# Side-chain substitutions in a minibinder against a LAGLIDADG homing endonuclease domain

The target was a bacterial protein containing a LAGLIDADG homing endonuclease domain. Its binding site spanned a helical face bearing aromatic and charged side chains, neighbouring strands, and several polar loops.

Target sequence: MLSNTEAAYLAGIIDGEGTITLTKMHKGEHRRPIISIASTDKDLLFYIQHLVGGYITSKKNYKPSIHKDSFVLTIKNKQDLFNILKEIAPYLIISHKKKRASLILERYNELTPRNGKYTPETQLLKQQFEDEFLSIK

The starting design was a 90-residue minibinder that met this site with two helices.

Starting sequence: NRFIRRLERRFDALMARLFSRLSAFRSSVRARRRAFRDAVQALPSLSRRGRRLRYAVMSIFSFIEYLIDSIEDYFDYLEERFNRFILALE

Predicted complex (target, then binder):
Amino acid sequence: MLSNTEAAYLAGIIDGEGTITLTKMHKGEHRRPIISIASTDKDLLFYIQHLVGGYITSKKNYKPSIHKDSFVLTIKNKQDLFNILKEIAPYLIISHKKKRASLILERYNELTPRNGKYTPETQLLKQQFEDEFLSIK
Amino acid sequence: NRFIRRLERRFDALMARLFSRLSAFRSSVRARRRAFRDAVQALPSLSRRGRRLRYAVMSIFSFIEYLIDSIEDYFDYLEERFNRFILALE
Repeated sequence: MLSNTEAAYLAGIIDGEGTITLTKMHKGEHRRPIISIASTDKDLLFYIQHLVGGYITSKKNYKPSIHKDSFVLTIKNKQDLFNILKEIAPYLIISHKKKRASLILERYNELTPRNGKYTPETQLLKQQFEDEFLSIK
Repeated sequence: NRFIRRLERRFDALMARLFSRLSAFRSSVRARRRAFRDAVQALPSLSRRGRRLRYAVMSIFSFIEYLIDSIEDYFDYLEERFNRFILALE
């Protein structure tokens, strides 16, 4: 549970440095929501991880004498992600990120069977949802 | 028909246990990470070696969380494949 100041801070970080998207983890799989936050500052990402969870990976740095190493915090556990979006959505300012957050909160679960059992109708509706979501830029 | 439904129920029960154990393990890892962060935060300062050690330990916790998420992703994938297989038998 985030305080109002923590939620507003995280929303500001996601507005500036974060991505809210749907991605495939495996070929042939339906897309799943993730939040990612990129930074060259590990202490920032450790602080966010302390607040909300997730895992930190390094981006490949092909030119280390020129570019700083950068890191990405990824949140893809469904419970963590939904809790975060619910708390930060009121504070998000960037329109396409706010719209994406709302679509996930309102539509993802009704279109995602708990046991992975899709009917042909649900399969079609899920694909339409993914297309609609990804069109928001 | 009855065999397929029994197989489906056994698979669903197995997957539920696996997801539950992953969830419990994730909670345990996060509790230890929080305890480590709190302990380090209580120190007045860290040397350069101390900061390197903190980063190394935090990186280990982060790798473990990545592994848990990867296993969970694979279990989700197996559920979808199993259910497609079951539907093909009907």

All structures and binding effects described here were computed, and none was measured. Each variant was made from the incumbent, the best design up to that point, and compared with it.

## 1. Y66S

Binder Y66, in helix 2, rested against target Y55. The Y66S variant's affinity was estimated to be lower than that of the incumbent, and the substitution was dropped. Serine still touched target Y55, but probably covered less of it than the aromatic ring had.

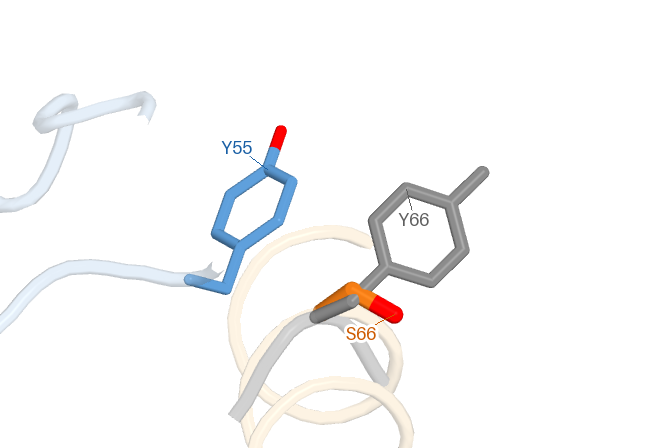
Y66S beside target Y55, with the old side chain in gray, the new one in orange and the target in blue. Throughout, dashed lines are the polar contacts of just the one model drawn; a bond that most other predictions lack is treated as absent in the text.

## 2. M58V, D69Y, E80T and R84N

In helix 2, M58 lay against target F46, D69 met target Y55 and K76, E80 grazed the target's loops, and R84 hydrogen-bonded to the backbone of target G28. In comparison to the incumbent, the binder carrying these substitutions showed a large predicted loss of affinity and was discarded.

V58 kept its partner and Y69 added target M25, but the bond to target G28 disappeared, as did the salt bridge from binder D73 to target K76. Those losses may have contributed, although no substitution could be singled out.

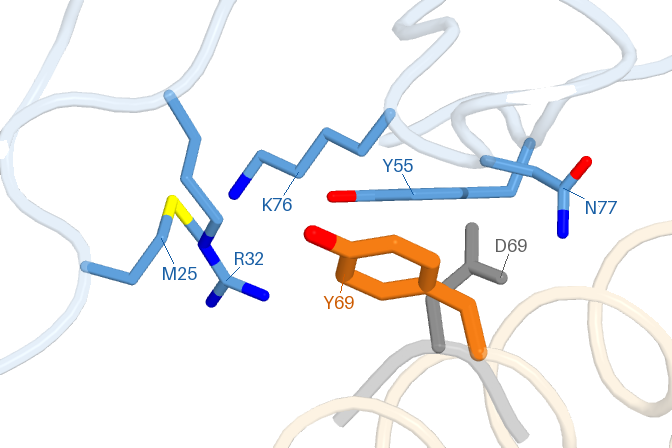
D69Y among target M25, R32, Y55, K76 and N77.

## 3. R37Y

Binder R37, in helix 1, lay along target Y47 and H50 and hydrogen-bonded to the histidine. Relative to the incumbent, R37Y was predicted to bind far better, and the variant took its place.

Tyrosine gave up that bond but contacted target F46 as well as Y47 and H50, while binder D38 gained a hydrogen bond to target H50. A rigid ring probably suited this aromatic cluster better than a flexible, charged chain.

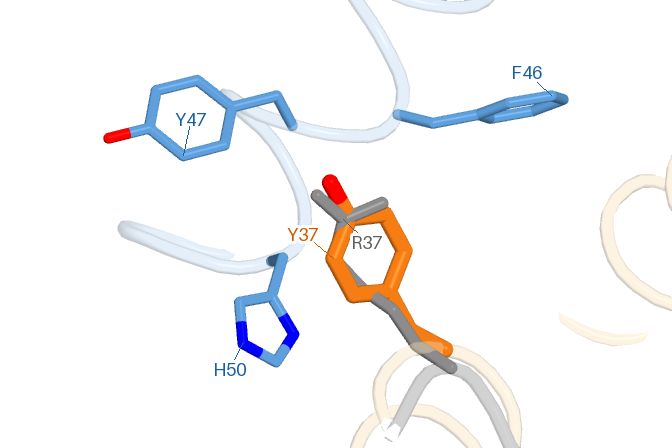
R37Y with target F46, Y47 and H50.

## 4. D69N

Binder D69 sat against target Y55 and K76. Introducing D69N left the predicted affinity about the same, so the incumbent stood. Asparagine kept both contacts, and binder R26 gained a salt bridge to target D80. The negative charge at position 69 appeared dispensable, despite the neighbouring lysine.

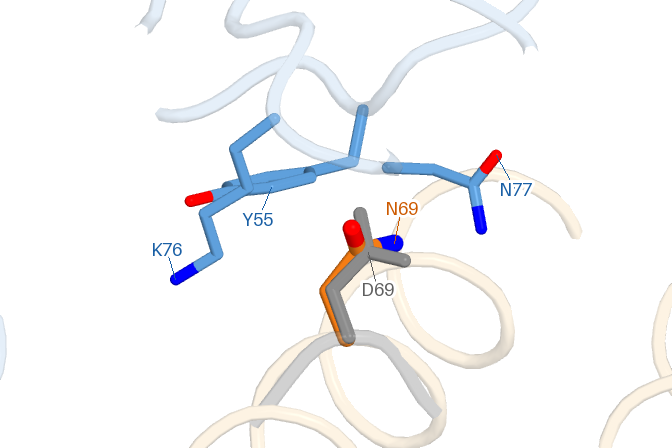
D69N beside target Y55, K76 and N77.

## 5. E79Q

Binder E79, late in helix 2, touched N115 in a target loop. Against the target, E79Q made for an essentially unchanged binder in the predictions and was not retained. Glutamine added a hydrogen bond to target N115, which may have done little more than replace bonds to water.

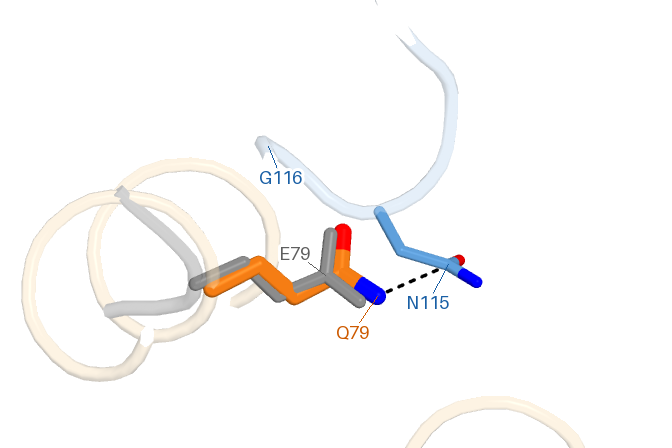
E79Q with target N115 and G116.

## 6. E79D

This substitution shortened the same side chain facing target N115 while preserving its charge. Under E79D, computed affinity held steady, and glutamate remained. Aspartate still reached target N115, suggesting that the contact placed little demand on side-chain length.

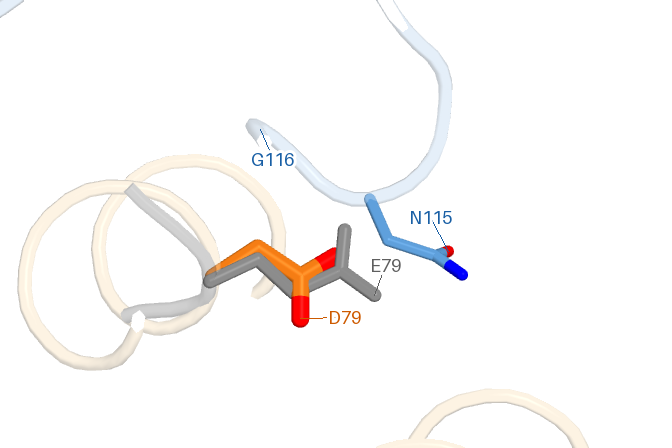
E79D with target N115 and G116.

## 7. Y37R, S62D, Y74L and N83A

Binder Y37 occupied the aromatic cluster, and S62 hydrogen-bonded to target Q49 and the backbone of target I56. Binder Y74 grazed target H26, while N83 bonded to the backbone of target N115 and G116. This variant's affinity was estimated to be far lower than that of the incumbent, which was kept.

R37 contacted only target H50, A83 lost the backbone bonds, and L74 had no stable partner, whereas D62 preserved the serine's contacts. Weaker aromatic packing and a looser hold on the loop were plausible causes, though their shares were not separable.

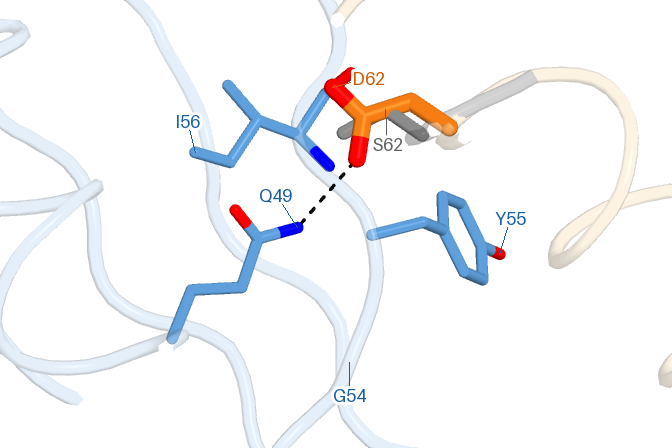
S62D among target Q49, G54, Y55 and I56.

## 8. S62E

Besides making its hydrogen bonds, binder S62 fitted closely against the target strand at Y55 and I56. In comparison to the incumbent, the binder carrying S62E showed a large loss of modelled affinity and was rejected.

Glutamate formed a salt bridge with target K42 and still touched I56, but the hydrogen bonds to target Q49 and the strand backbone were gone. The long, charged side chain probably fitted this close approach poorly, and the new ion pair did not make up for it.

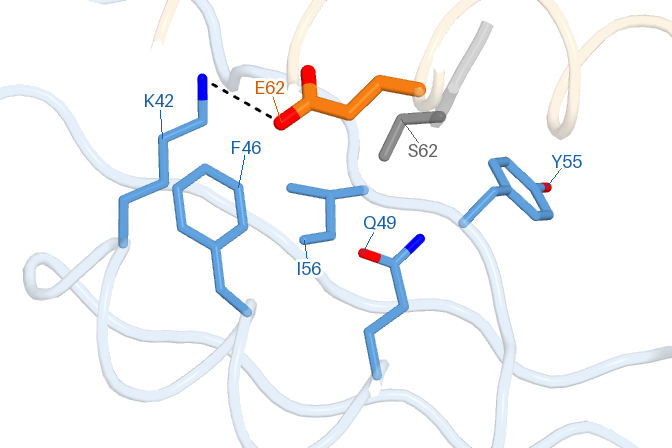
S62E with target K42, F46, Q49, Y55 and I56.

## 9. Y37R, S45Y, M58D and S62D

Binder Y37 and M58 both leaned on target F46, S62 met the target strand, and S45, in the binder's loop, had no lasting contact. Relative to the incumbent, the combination was predicted to bind worse and was set aside.

R37 left the aromatic cluster to hydrogen-bond with target Q49, and D58 scarcely reached target F46. Binder Y45 found no partner, and D62 kept the serine's contacts. Replacing the nonpolar cover of the phenylalanine with charged groups was a likely contributor.

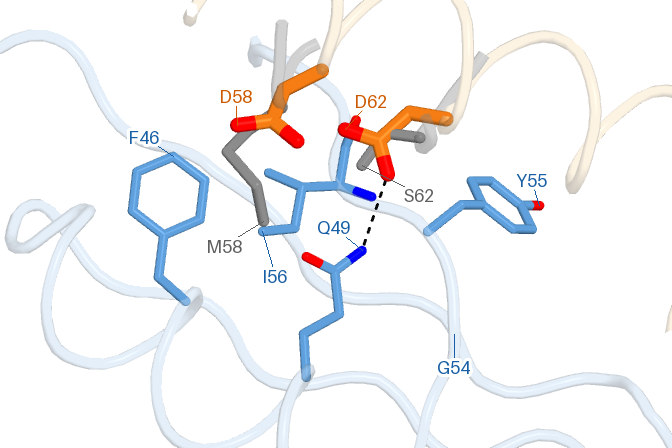
S62D and M58D with target F46, Q49, G54, Y55 and I56.

## 10. D76Y

Binder D76, in helix 2, lay against the target strand residue R32 and formed a salt bridge with it. Introducing D76Y raised the predicted affinity, and this variant became the incumbent.

Tyrosine stayed against target R32 without the salt bridge. An aromatic face can associate favourably with arginine's flat, charged group, which may explain the gain. Binder E65 also ceased to sit near the like-charged target D80, possibly easing a repulsion.

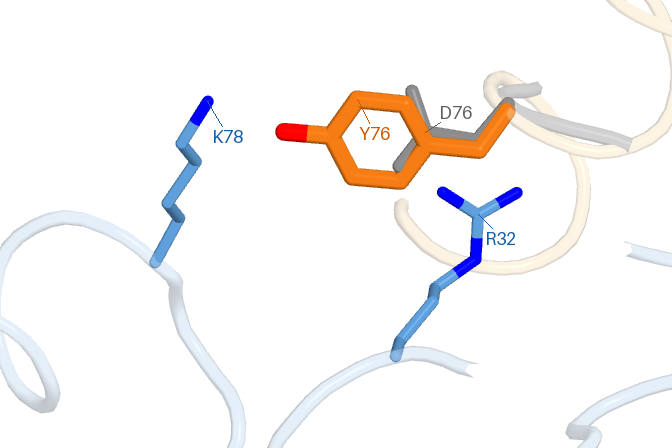
D76Y beside target R32 and K78.

## 11. R54Y

Binder R54, early in helix 2, formed a salt bridge with target D43. In the predictions, R54Y made for a binder of about equal strength, and it was not adopted at this point. Tyrosine settled against target F46 instead, so the added aromatic contact apparently offset the lost ion pair.

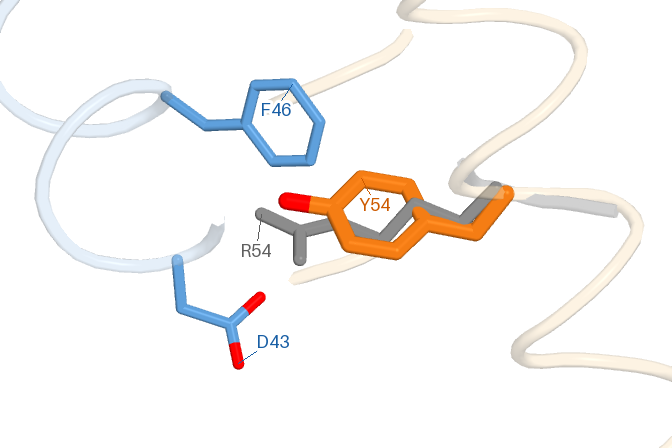
R54Y with target D43 and F46.

## 12. E8V, R30M, E72P and Y76S

In helix 1, E8 had no persistent contact and R30 paired with target D80. In helix 2, E72 hydrogen-bonded to target N77 and Y76 covered target R32. Under these substitutions, computed affinity went down, and none was kept.

V8, M30 and S76 made only glancing contacts, and P72 made no stable one. Loss of the ring at position 76 probably contributed, and proline may have disturbed the helix, but the effects were confounded.

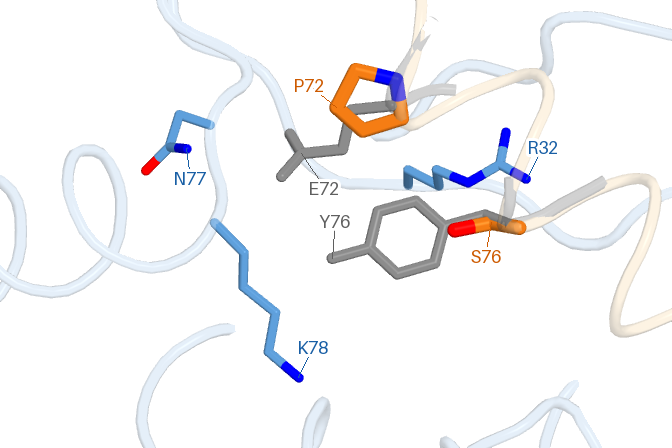
Y76S and E72P with target R32, N77 and K78.

## 13. Y66V

Binder Y66 still lay against target Y55. The Y66V variant's affinity was estimated to be lower than that of the incumbent, so tyrosine stayed.

Valine maintained the contact, but binder D69, E72 and D73 lost interactions with target Y55, N77 and M25, respectively. Since a small polar residue and a small nonpolar one had both fallen short, the breadth of the ring seemed to matter.

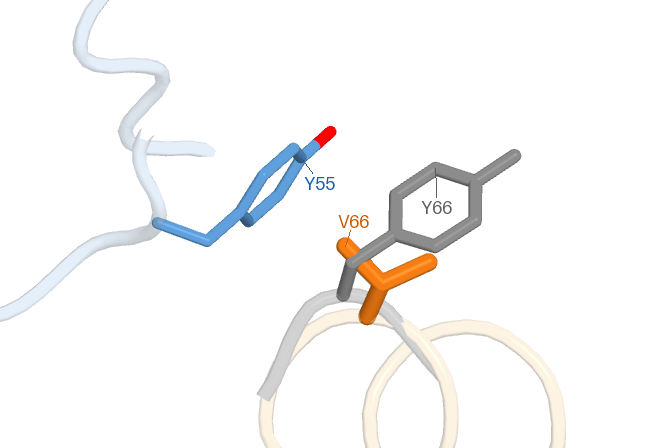
Y66V beside target Y55.

## 14. D69N

Binder D69, against target Y55 and K76, was again replaced by asparagine, now in the presence of binder Y76. In comparison to the incumbent, the variant showed no appreciable change in predicted affinity and did not displace it. N69 kept both partners, again suggesting that this contact did not depend on charge.

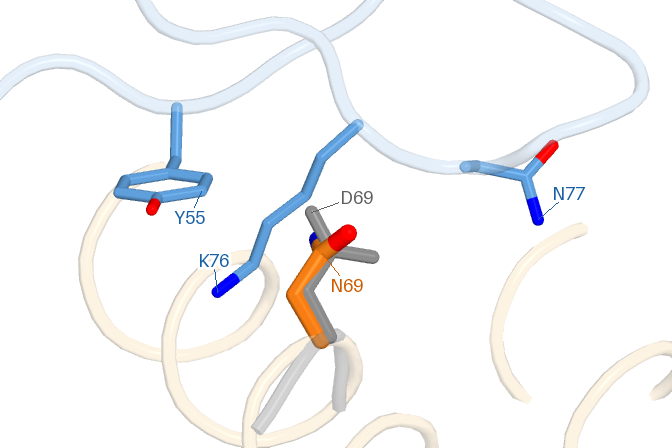
D69N with target Y55, K76 and N77.

## 15. Y37R

Binder Y37, in contact with target F46, Y47 and H50, was returned to arginine with no accompanying substitution. Relative to the incumbent, Y37R was expected to bind worse, and tyrosine was retained.

Arginine touched target Y47 and hydrogen-bonded to H50 but missed F46, and binder D38 lost its bond to the histidine. This isolated reversal supported the inference that the cluster preferred an aromatic partner.

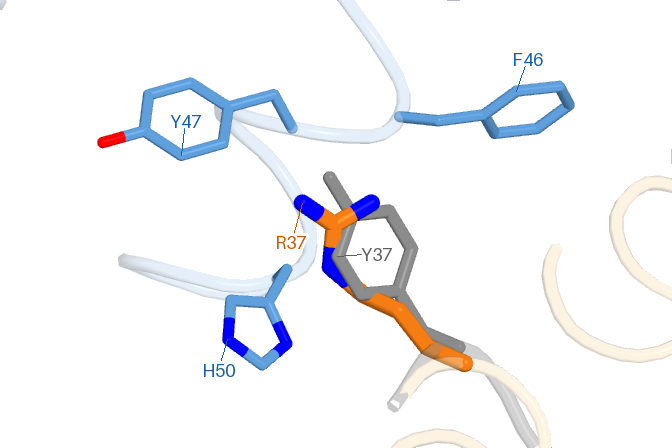
Y37R with target F46, Y47 and H50.

## 16. R30I, R54Y, D69N and E79Q

Binder R30 and R54 formed salt bridges with target D80 and D43, respectively. Binder D69 met target Y55 and K76, and E79 touched target N115. Introducing the four substitutions raised the predicted affinity, and all were carried into a new incumbent.

I30 had no regular target contact, but binder R26 took over the pairing with target D80. Y54 lay against target F46, N69 kept its partners, and Q79 hydrogen-bonded to target N115. Those last three substitutions had each been neutral alone, and R30I was never isolated. The gain could therefore have come from isoleucine or from small effects acting together; the contacts did not settle which.

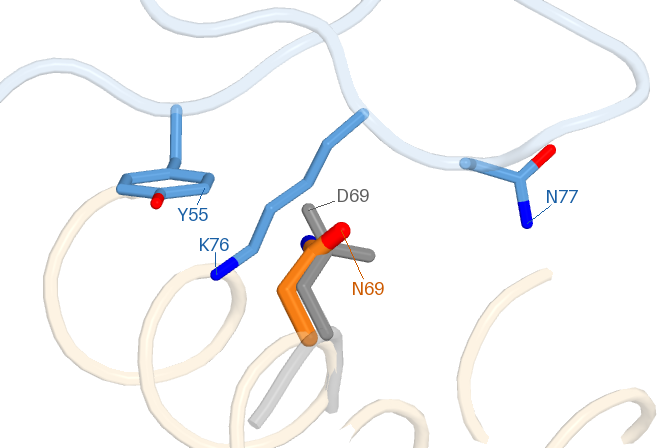
D69N next to target Y55, K76 and N77.

## 17. R34H, N69Y, D73W and N83T

Binder R34 engaged target H50, and N69 met target Y55 and K76. Binder D73 touched target M25 and formed a salt bridge with target K76, while N83 bonded to the backbone of target G116 and Y118. The combination made for a binder of much the same modelled affinity, and the incumbent stood.

W73 spread across target T23, K24, M25, R32, I34 and K76, exchanging the salt bridge for a backbone hydrogen bond, and Y69 added target G54 and N77. H34 preserved the arginine's contacts, while T83 lost the bond to target Y118. The broader packing may have been balanced by lost polar interactions.

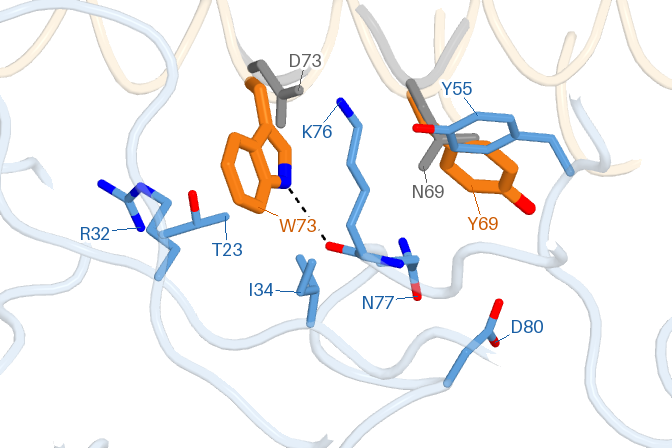
D73W and N69Y among target T23, R32, I34, Y55, K76, N77 and D80.

## 18. S62I, Y74Q, Q79V and N83W

Binder S62 bonded to the backbone of target I56, Y74 brushed target H26, and binder Q79 and N83 hydrogen-bonded to the target loop from N115 to Y118. Under these substitutions, predicted affinity held steady, and none was adopted.

I62 lost the backbone bond but reached target F46. Binder Q74 and V79 made only marginal contacts, and W83 bonded to the backbone of target N115. New packing may have compensated for lost hydrogen bonds, and serine was evidently not the only workable residue at position 62.

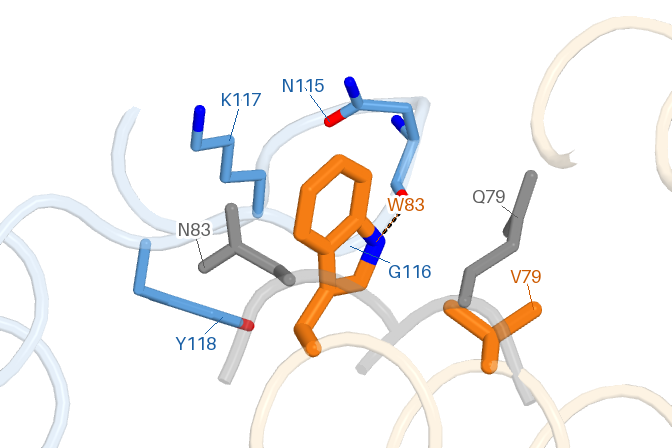
N83W and Q79V with target N115, G116, K117 and Y118.

## 19. R51Y, S62Y, D73I and E80L

In helix 2, R51 and D73 formed salt bridges with target D43 and K76, respectively, and S62 bonded to the target strand. Binder E80 lay against target E29 and Y118 and bonded to the backbone of target H30. The variant's affinity was estimated to be far lower than that of the incumbent, and it was discarded.

The binder shifted on the target, losing both salt bridges and both backbone bonds. Y62 moved to target Q49 and L80 to target G116, while binder R33 and R34 lost their hold on target Q49 and H50. A bulky ring at position 62 may have forced the shift, but no substitution here was tested alone.

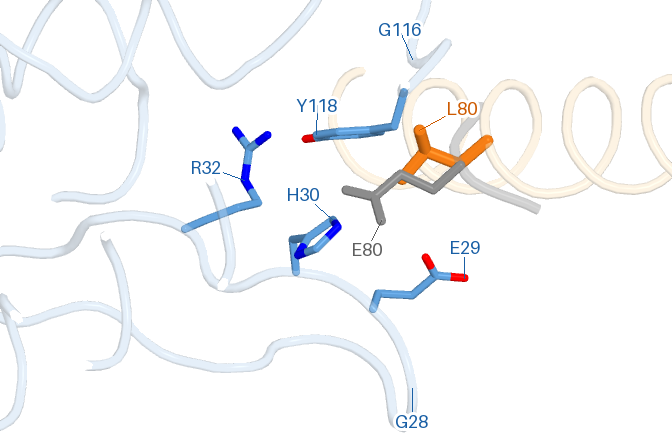
E80L among target G28, E29, H30, R32, G116 and Y118.

## The final design and the target's preferences

The best design overall was variant 16, which carried R30I, R37Y, R54Y, D69N, D76Y and E79Q. It was predicted to bind far better than the starting design, and its interface was modelled with confidence.

Final sequence: NRFIRRLERRFDALMARLFSRLSAFRSSVIARRRAFYDAVQALPSLSRRGRRLYYAVMSIFSFIEYLINSIEDYFYYLQERFNRFILALE

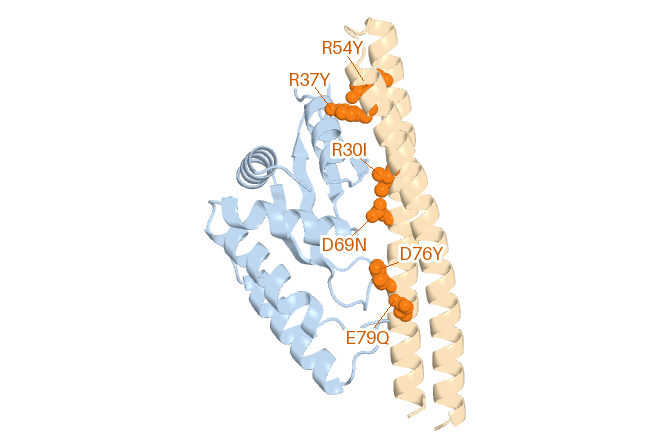
The final complex, with the target in pale blue, the binder in pale orange and the side chains that differ from the start as orange spheres.

The predictions most clearly favoured tyrosine at three binder positions: 37 against target F46 and H50, 66 against target Y55, and 76 against target R32. Each was supported by a single substitution. Binder Y54, Y55 and M58 further covered target F46, although arginine served equally well at position 54 and methionine was only replaced in combinations.

At binder position 62, the predictions favoured a small hydrogen-bonding serine against the target strand, with isoleucine tolerated in one combination. Positions 69 and 79 accepted either an acid or an amide. Polar side chains at binder positions 51, 73, 80, 83 and 84 supplied salt bridges and backbone hydrogen bonds whose individual worth was not established.

The predictions disfavoured arginine at binder position 37, small residues at 66 and glutamate at 62. With less certainty, because they came in combinations, they also weighed against tyrosine or aspartate at 62, valine or aspartate at 58, and proline within helix 2. Overall, they favoured covering the target's aromatic residues and R32 with rings while keeping a close fit along its strand, and they did not reliably reward an added salt bridge or a wider spread of contacts.